Side-chain requirements of a minibinder against ribosome-binding factor A

A phenylalanine on a β-strand was the most distinctive residue of the site studied here, offering a binder an aromatic ring beside a methionine and several small polar side chains. The target was ribosome-binding factor A from the Bacteroidota/Chlorobiota group, a bacterial protein that assists maturation of the small ribosomal subunit. All structures and outcomes described here were computed by structure prediction, and no binding was measured.

The target sequence was: MGVLQEKISKLIQQELSMLFQKDEHYWFEGTMVSVSVVRVTADLSLAKVYISAFGKKKPQEILDILNEHVHEVRFALGNRIKNKVRKIPELRFYIDDSLEYAQKIDELLKN

The starting 73-residue minibinder was: SAKELLKKIRRALRSGNKEEFKKANKELVKELAKLGFSVSAFKIPVEKLGFDSLKQLFRFMARLVLAYILLNQ

In silico complex, binder last:
């Protein structure tokens, strides 16, 4: 994974986290949504966005909302990062249920 | 710190102590907000949650803290 790829991944994670936490369109209705990790493809054309959710709506319902409004999400992301990237990647959303993150949490909480 | 509060939440979960879970989680939300990491102002009715829901809330809060730490490295 290249340095640019990693920088863009962290940038997108930061900006999407802020967008989802504000929830200005009230899409998530009583549900906390966070972005656990973003993985951008090597050609920088696609960002895989792994989300977590807790609250009134189930994670799959949040995923359905994000996919329904993916163009609005990408447009909002683009407005926030357009001066830092050459091209705004396409977005795909996934539920974060990975074992890798469970292991990182265990390591974080040691001692 | 957010890490120490998360450890308190884990201990409360393991001991089945909902009051300590609620107290520590409330403090964690405040701590994240002070750091500019806005968590929705949604109140979590911890006393109404079953044990499985408390485990899910813990996992969500842990992922949130981890994401915050990694972004600020």
């Amino acid at each position: 994974m290249g340095v640019l790829q990693e920088k863009i991944s962290k940038l997108i994670q930061q900006e999407l986290s802020m967008l989802f936490q504000k929830d200005e369109h009230y899409w998530f209705e009583g549900t906390m949504v966070s972005v656990s990790v973003v993985r951008v493809t090597a050609d920088l054309s696609l960002a895989k966005v792994y989300i977590s959710a807790f609250g009134k709506k189930k994670p799959q319902e949040i995923l359905d909302i994000l996919n329904e409004h993916v163009h609005e999400v990408r447009f909002a992301l683009g407005n926030r990062i357009k001066n830092k990237v050459r091209k705004i990647p396409e977005l795909r959303f996934y539920i974060d249920d990975s074992l890798e993150y469970a292991q990182k949490i265990d390591e974080l909480l040691k001692n | 710190s957010a890490k120490e509060l998360l450890k308190k939440i884990r201990r409360a979960l393991r001991s089945g102590n909902k009051e300590e879970f609620k107290k520590a989680n409330k403090e964690l939300v405040k701590e994240l907000a002070k750091l500019g990491f806005s968590v929705s102002a949604f109140k979590i009715p911890v006393e109404k949650l079953g044990f499985d829901s408390l485990k899910q809330l813990f996992r969500f809060m842990a992922r949130l803290v981890l994401a915050y730490i990694l972004l600020n490295q």

In the starting model, helix 3 of the binder laid Phe60 across the target's strands, including that phenylalanine, Phe54. Binder helices 1 and 3 both met the target's C-terminal helix, while a binder loop reached target Gln21, Gly30 and Met32. Each mutant was made from, and compared with, the best design up to that point, called the baseline.

The double mutant F42E/I44V left predicted binding about the same, and the baseline was kept. Both positions lay in the binder loop. Phe42 had rested against target Gly30, whereas the glutamate found no steady partner. The shorter Val44 still reached target Met32 but no longer Phe54, and binder Ala67 came to lie against target Ser36. The lost contacts were apparently dispensable or compensated.

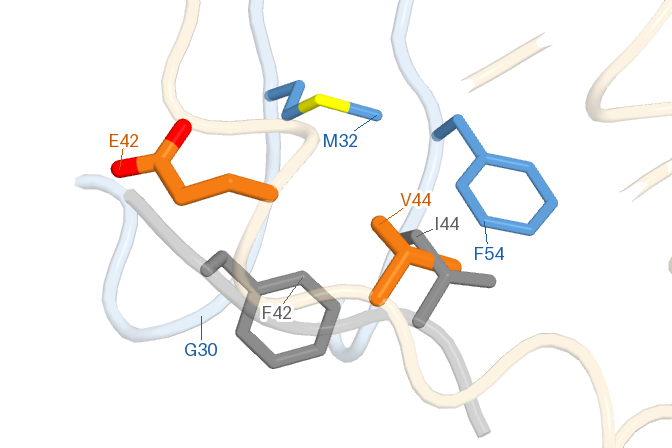
The F42E/I44V substitutions near target Gly30, Met32 and Phe54, with old side chains in gray, new ones in orange and target residues in blue. These views use one predicted model apiece and draw its polar contacts as dashes; only those that persist from model to model count as bonds in the text.

F60G was computed to be strongly unfavorable. The binder's Phe60 ring had covered target Met32, Val33, Ser34, Ser52, Ala53 and Phe54, and with glycine the model could not place the binder reliably. Glycine leaves that surface uncovered and is also a poor helix former, so both packing and the stability of helix 3 may have suffered.

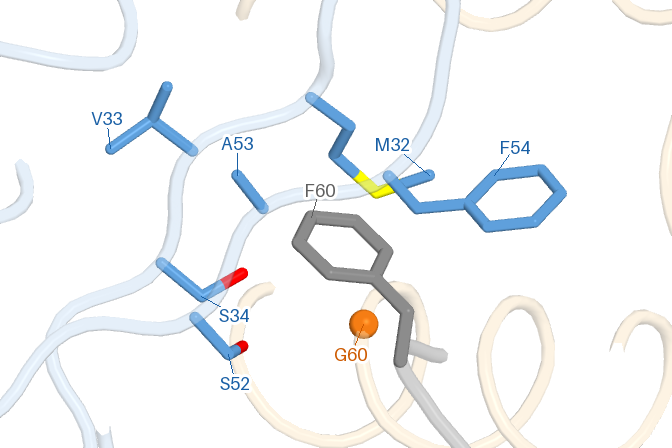
The F60G substitution beside target Met32, Val33, Ser34, Ser52, Ala53 and Phe54.

L70I performed much like the baseline in silico and was not retained. Leu70, near the end of binder helix 3, only grazed target Lys10 and Tyr101. Isoleucine did the same while also brushing Gln13 and Ser36, and binder Arg63 added packing against target Asp96. Such a marginal position seemed indifferent to the choice between two hydrophobic isomers.

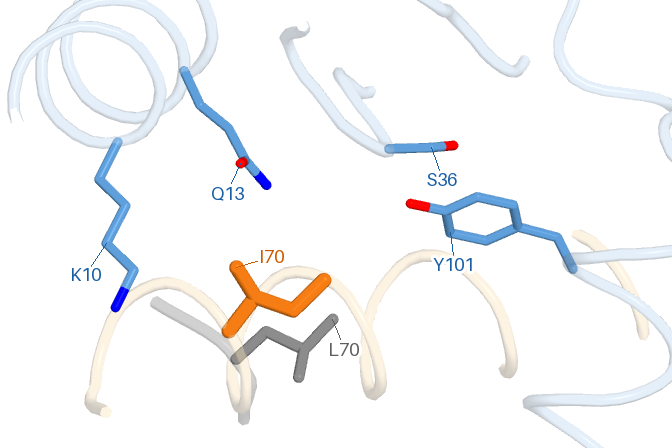
The L70I substitution near target Lys10, Gln13, Ser36 and Tyr101.

Predicted binding was much weaker with L57V. Leu57 in binder helix 3 had packed against the ring of target Phe54, and the valine mutant yielded no dependable pose. Valine is still hydrophobic, but it is shorter and branches at the β-carbon, so it probably reached the ring less well and fitted the helix poorly.

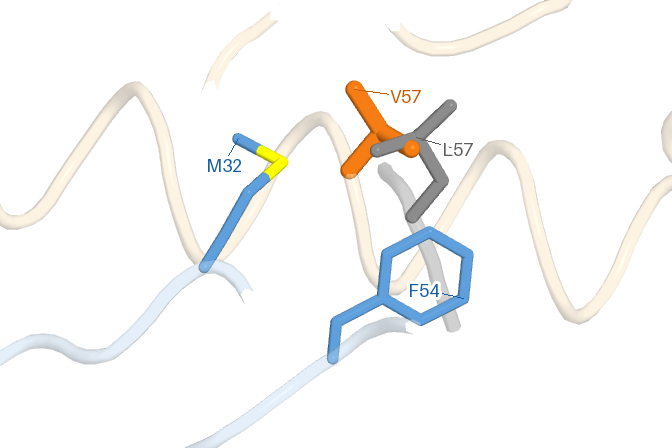
The L57V substitution beside target Met32 and Phe54.

K7R was neutral by the score, leaving the starting design as the baseline. Lys7 in binder helix 1 had lain against target Leu109 and Asn111 and hydrogen-bonded to the Asn111 backbone. Arginine kept the Leu109 contact and bonded to Asn111 and to the backbone of Leu109 and Lys110. Its guanidinium group can donate more hydrogen bonds, but at this exposed chain end they may have been worth little more than bonds to water.

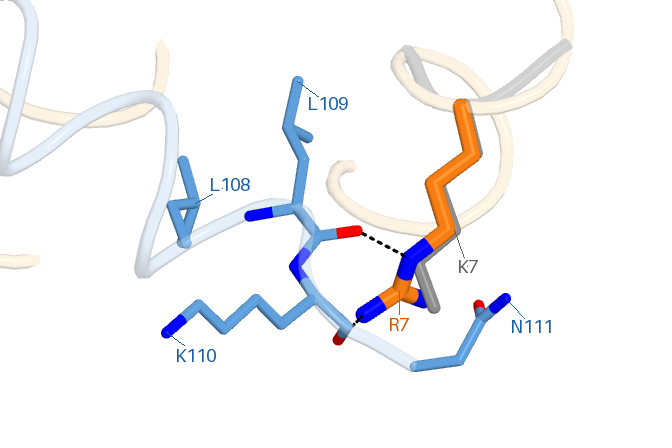
The K7R substitution beside target Leu108, Leu109, Lys110 and Asn111.

The R63Y mutant underperformed severely in silico. Arg63 of binder helix 3 had formed a salt bridge with target Asp96, and with tyrosine no trustworthy complex emerged. The likely reason was the loss of a positive charge opposite the carboxylate, although a rigid ring may also have been hard to accommodate.

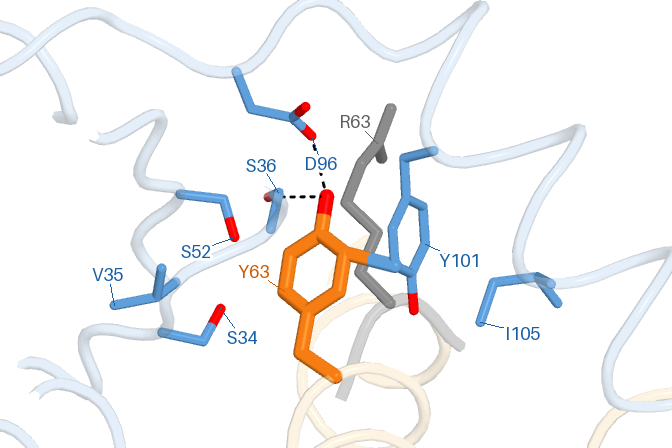
The R63Y substitution among target Ser34, Val35, Ser36, Ser52, Asp96, Tyr101 and Ile105.

S38T/F60S was expected to be a weaker binder than the baseline. Binder Ser38 had made a backbone hydrogen bond to target Gln21 and Phe60 had covered the strands, but the mutant's pose was too uncertain for new contacts to be assigned. The two effects could not be separated. Given the glycine result, however, losing the ring at position 60 was the more plausible cause.

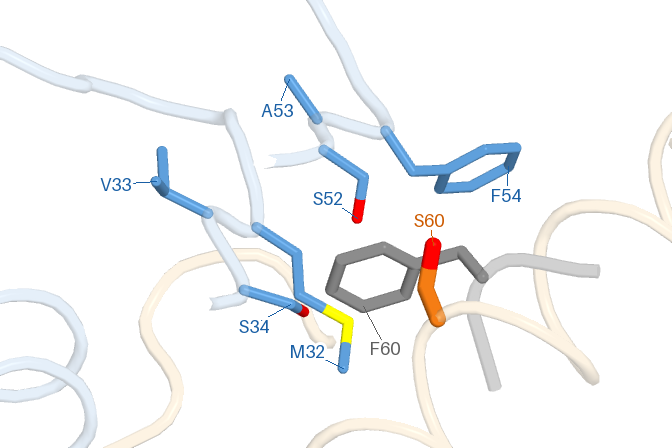
The F60S substitution beside target Met32, Val33, Ser34, Ser52, Ala53 and Phe54.

F37A outperformed the starting design in silico and became the baseline. Phe37 in the binder loop had leaned on target Gln21, whereas alanine made no persistent contact. Elsewhere, binder Ala67 gained packing on target Ser36 and binder Ile44 lost touch with target Phe54. These contacts did not readily explain the gain, though a bulky ring against a polar glutamine may have hindered the seating of the loop.

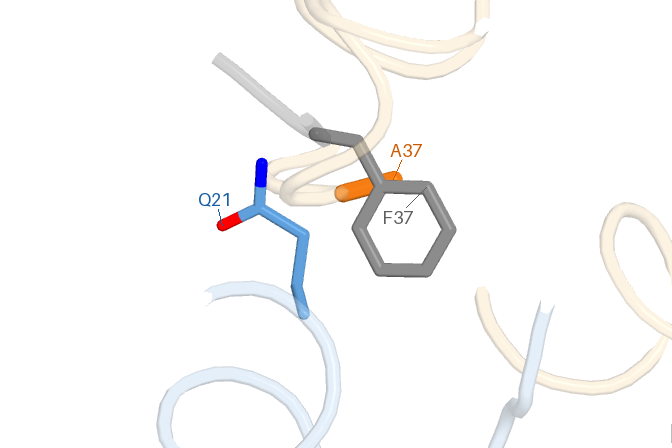
The F37A substitution near target Gln21.

K7R/L64H was computed to be favorable, and both substitutions were carried forward. Leu64 in binder helix 3 had scarcely reached target Ser34, but histidine both packed against it and hydrogen-bonded to it, as suits a polar ring facing a hydroxyl group. Arg7 kept the contact with target Leu109 without the lysine's bond to Asn111.

Other contacts shifted too. Binder Lys3 and Leu6 gained target Leu109 and Ile105, respectively, and binder Arg10 formed a salt bridge with target Asp106. Binder Ser38 lost its backbone bond to target Gln21, while binder Phe58 and Ala62 left the target's C-terminal helix. Because K7R alone had been neutral, His64 was the likelier contributor, but it was never tested alone.

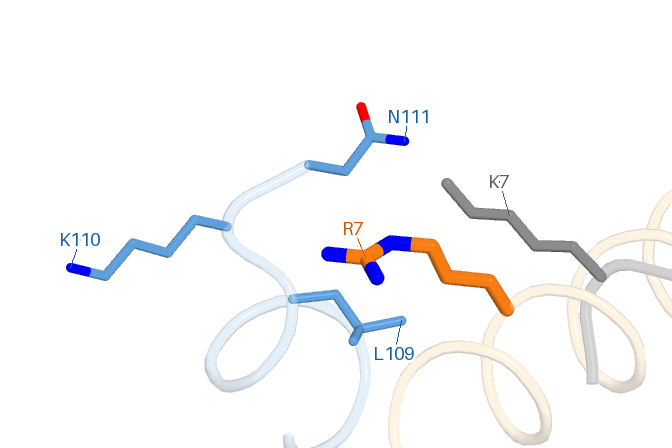
The K7R substitution beside target Leu109, Lys110 and Asn111.

R10K was markedly inferior by the score. Like the arginine it replaced in binder helix 1, lysine formed a salt bridge with target Asp106 and packed on Leu109, so its own contacts did not account for the drop. The differences lay elsewhere: binder Lys3 lost target Leu109, binder Arg14 lost a salt bridge with Asp106, and binder Ala62 lost Tyr101, while binder Ala41 gained Met32. The broader guanidinium group may have helped to position helix 1 in a way that charge alone could not.

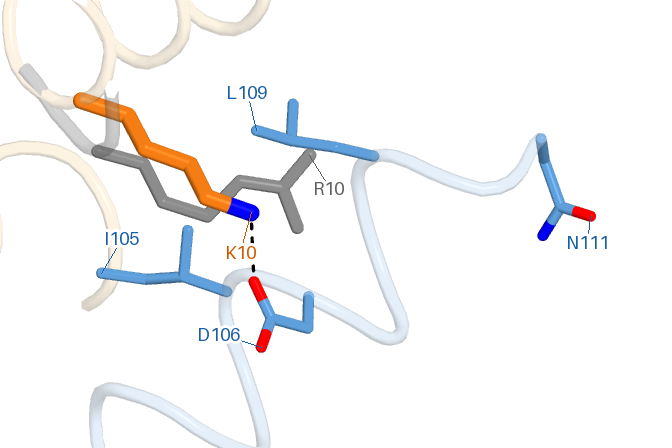
The R10K substitution beside target Ile105, Asp106, Leu109 and Asn111.

With R7V, predicted binding became far weaker. Binder Arg7 had packed along target Leu109, and the valine mutant could not be docked with confidence. As lysine and arginine had both served here, the position appeared to need a long, helix-compatible side chain, perhaps with a positive tip for the target's C-terminus.

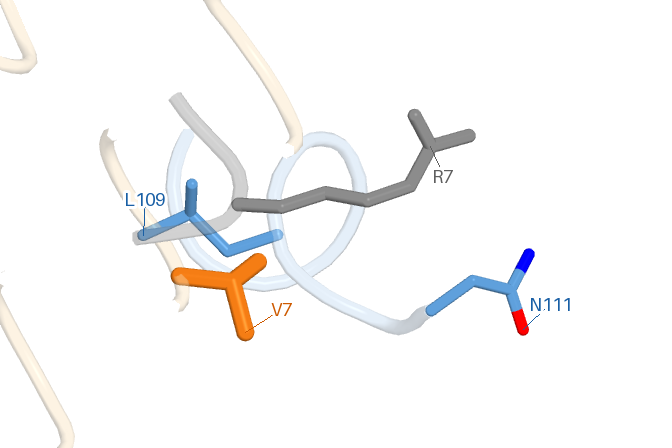
The R7V substitution near target Leu109 and Asn111.

L13R was computed to be highly unfavorable. Leu13 in binder helix 1 had made only glancing contact with target Tyr101, yet arginine left the binder without a well-defined pose. So slight a contact could hardly explain the result. The leucine may instead have supported the binder's own hydrophobic core, where a charge would be costly.

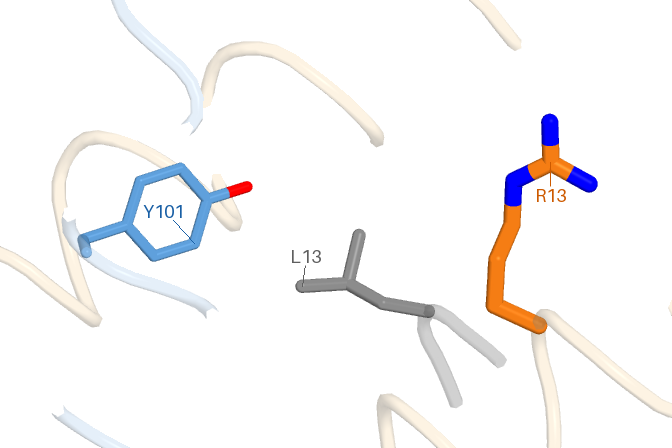
The L13R substitution near target Tyr101, with the mutant laid onto the earlier design's pose.

The S38N/H64E mutant underperformed the baseline in silico. Binder Asn38 kept the serine's packing on target Gln21 and added a hydrogen bond to it, and binder Ala41 gained target Met32. Binder Glu64 still touched target Ser34 but lacked the histidine's hydrogen bond. The result was consistent with a useful role for His64, although neither substitution could be held responsible individually.

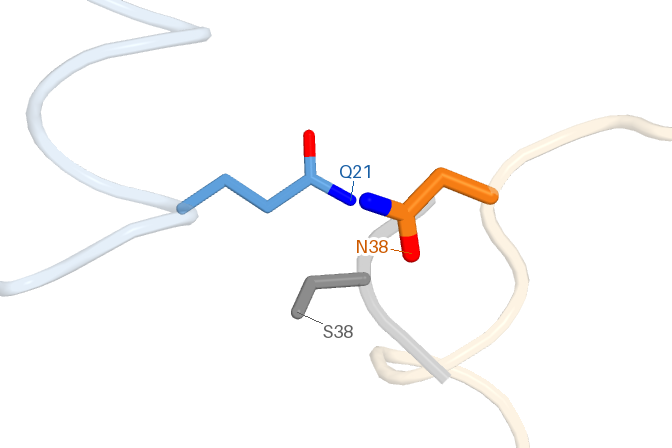
The S38N substitution beside target Gln21, with the old binder laid onto the new pose.

L71F was inferior by the score. Leu71, at the end of binder helix 3, had fitted against target Lys10, Gln13 and Gln14. Phenylalanine kept Lys10 and Gln13 but lost Gln14, and a new bond from binder Arg10 to the target's Asn111 backbone did not compensate. A flat ring probably matched the aliphatic stems of these polar residues less well than leucine did.

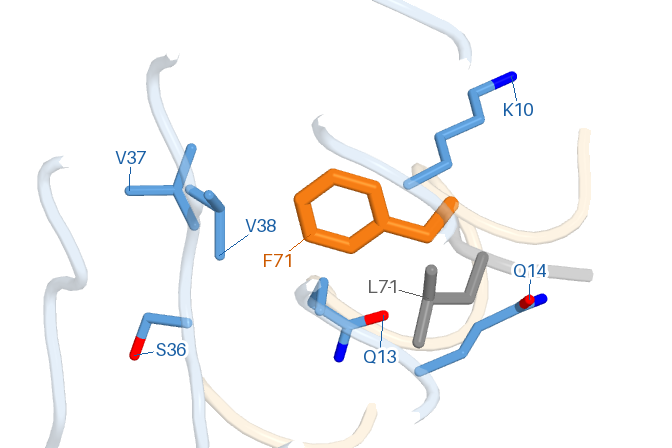
The L71F substitution among target Lys10, Gln13, Gln14, Ser36, Val37 and Val38.

L13I was expected to be a much weaker binder. The faint contact with target Tyr101 disappeared, and binder Lys3, Leu6 and Arg10 lost their respective contacts with target Leu109, Ile105 and Asp106. In exchange, binder Arg7 bonded to the target's Leu109 backbone, and binder Ala62 and Arg63 met target Ile105. Since arginine had also fared badly, hydrophobicity alone was evidently not enough, and the particular shape of leucine may have set how helix 1 packed.

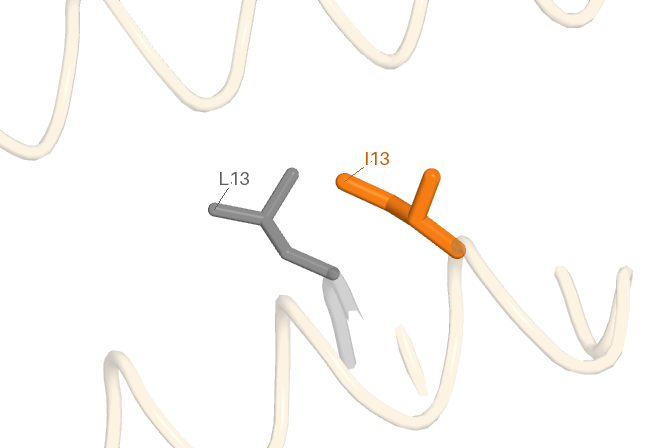
The L13I substitution, with the old binder laid onto the new pose and no target residue close enough to be drawn.

Predicted binding was stronger with A41N, which became the baseline. Ala41 in the binder loop had just brushed target Gly30, and asparagine lay equally lightly against Gln21 and Lys22, polar neighbors suited to an amide. Binder Phe42 gained target Gly30, and binder Arg7 and Arg10 bonded to the backbone of target Lys110 and Leu109, respectively. The same Lys3, Leu6 and Arg10 contacts lost with L13I were lost here too, which argued against their being essential. The benefit may have come indirectly, through the conformation of the loop.

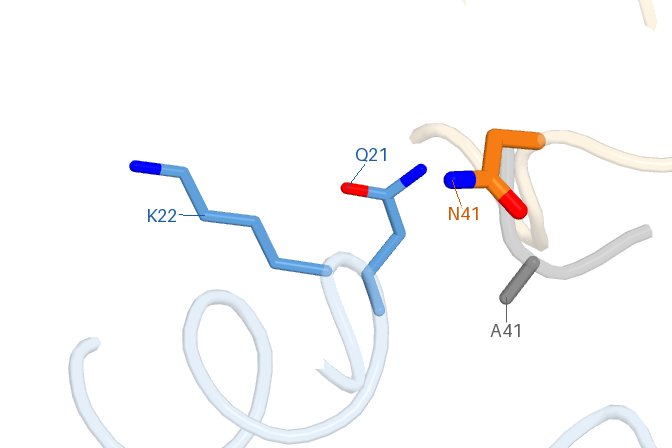
The A41N substitution near target Gln21 and Lys22, with the old binder laid onto the new pose.

V39P was superior by the score and was retained. Proline packed on target Met32 as valine had done, while binder Asn41 gained a hydrogen bond to the backbone of target Lys22. Proline restricts the backbone without giving up a nonpolar surface, so it may have held the loop in a shape that presented the asparagine to the target.

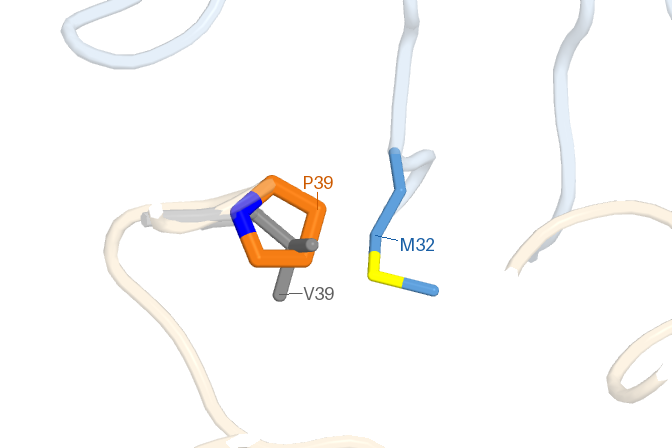
The V39P substitution beside target Met32.

The best design overall carried K7R/F37A/V39P/A41N/L64H. It far outperformed the starting design in silico, and its interface was predicted with confidence.

The final sequence was: SAKELLRKIRRALRSGNKEEFKKANKELVKELAKLGASPSNFKIPVEKLGFDSLKQLFRFMARHVLAYILLNQ

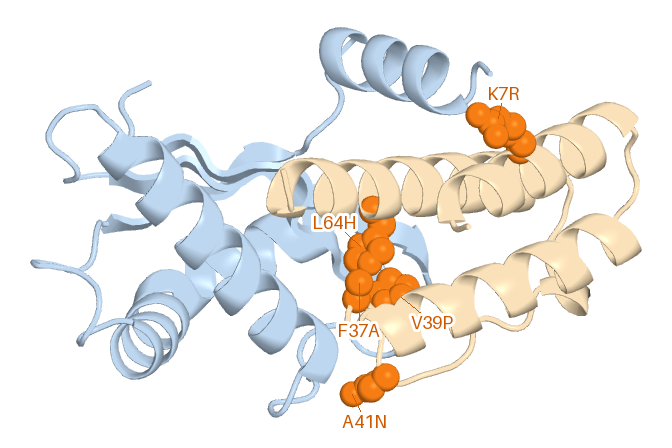
The whole final complex, with the target in pale blue, the binder in pale orange and the side chains that differ from the start as orange spheres.

Taken together, the predictions favored a binder anchored on the target's strands by helix 3, with a large aromatic ring at position 60 over Met32 to Ser34 and Ser52 to Phe54, leucine at 57 against Phe54, and arginine at 63 opposite Asp96. Histidine at 64 appeared to suit target Ser34, though that evidence came only from double mutants. Leucine was preferred at 71, against target Lys10, Gln13 and Gln14. At the target's C-terminus, around Leu109, the models favored a long basic side chain at binder position 7 and arginine at 10, with Leu13 probably supporting them from within. In the binder loop they preferred alanine at 37, proline at 39 against target Met32, and asparagine at 41 toward target Lys22.

The predictions disfavored small residues at binder position 60, valine at 7 or 57, tyrosine at 63 and phenylalanine at 71. They also penalized the seemingly conservative exchanges R10K and L13I, so neither preserved charge nor slight contact with the target made a position safe to change.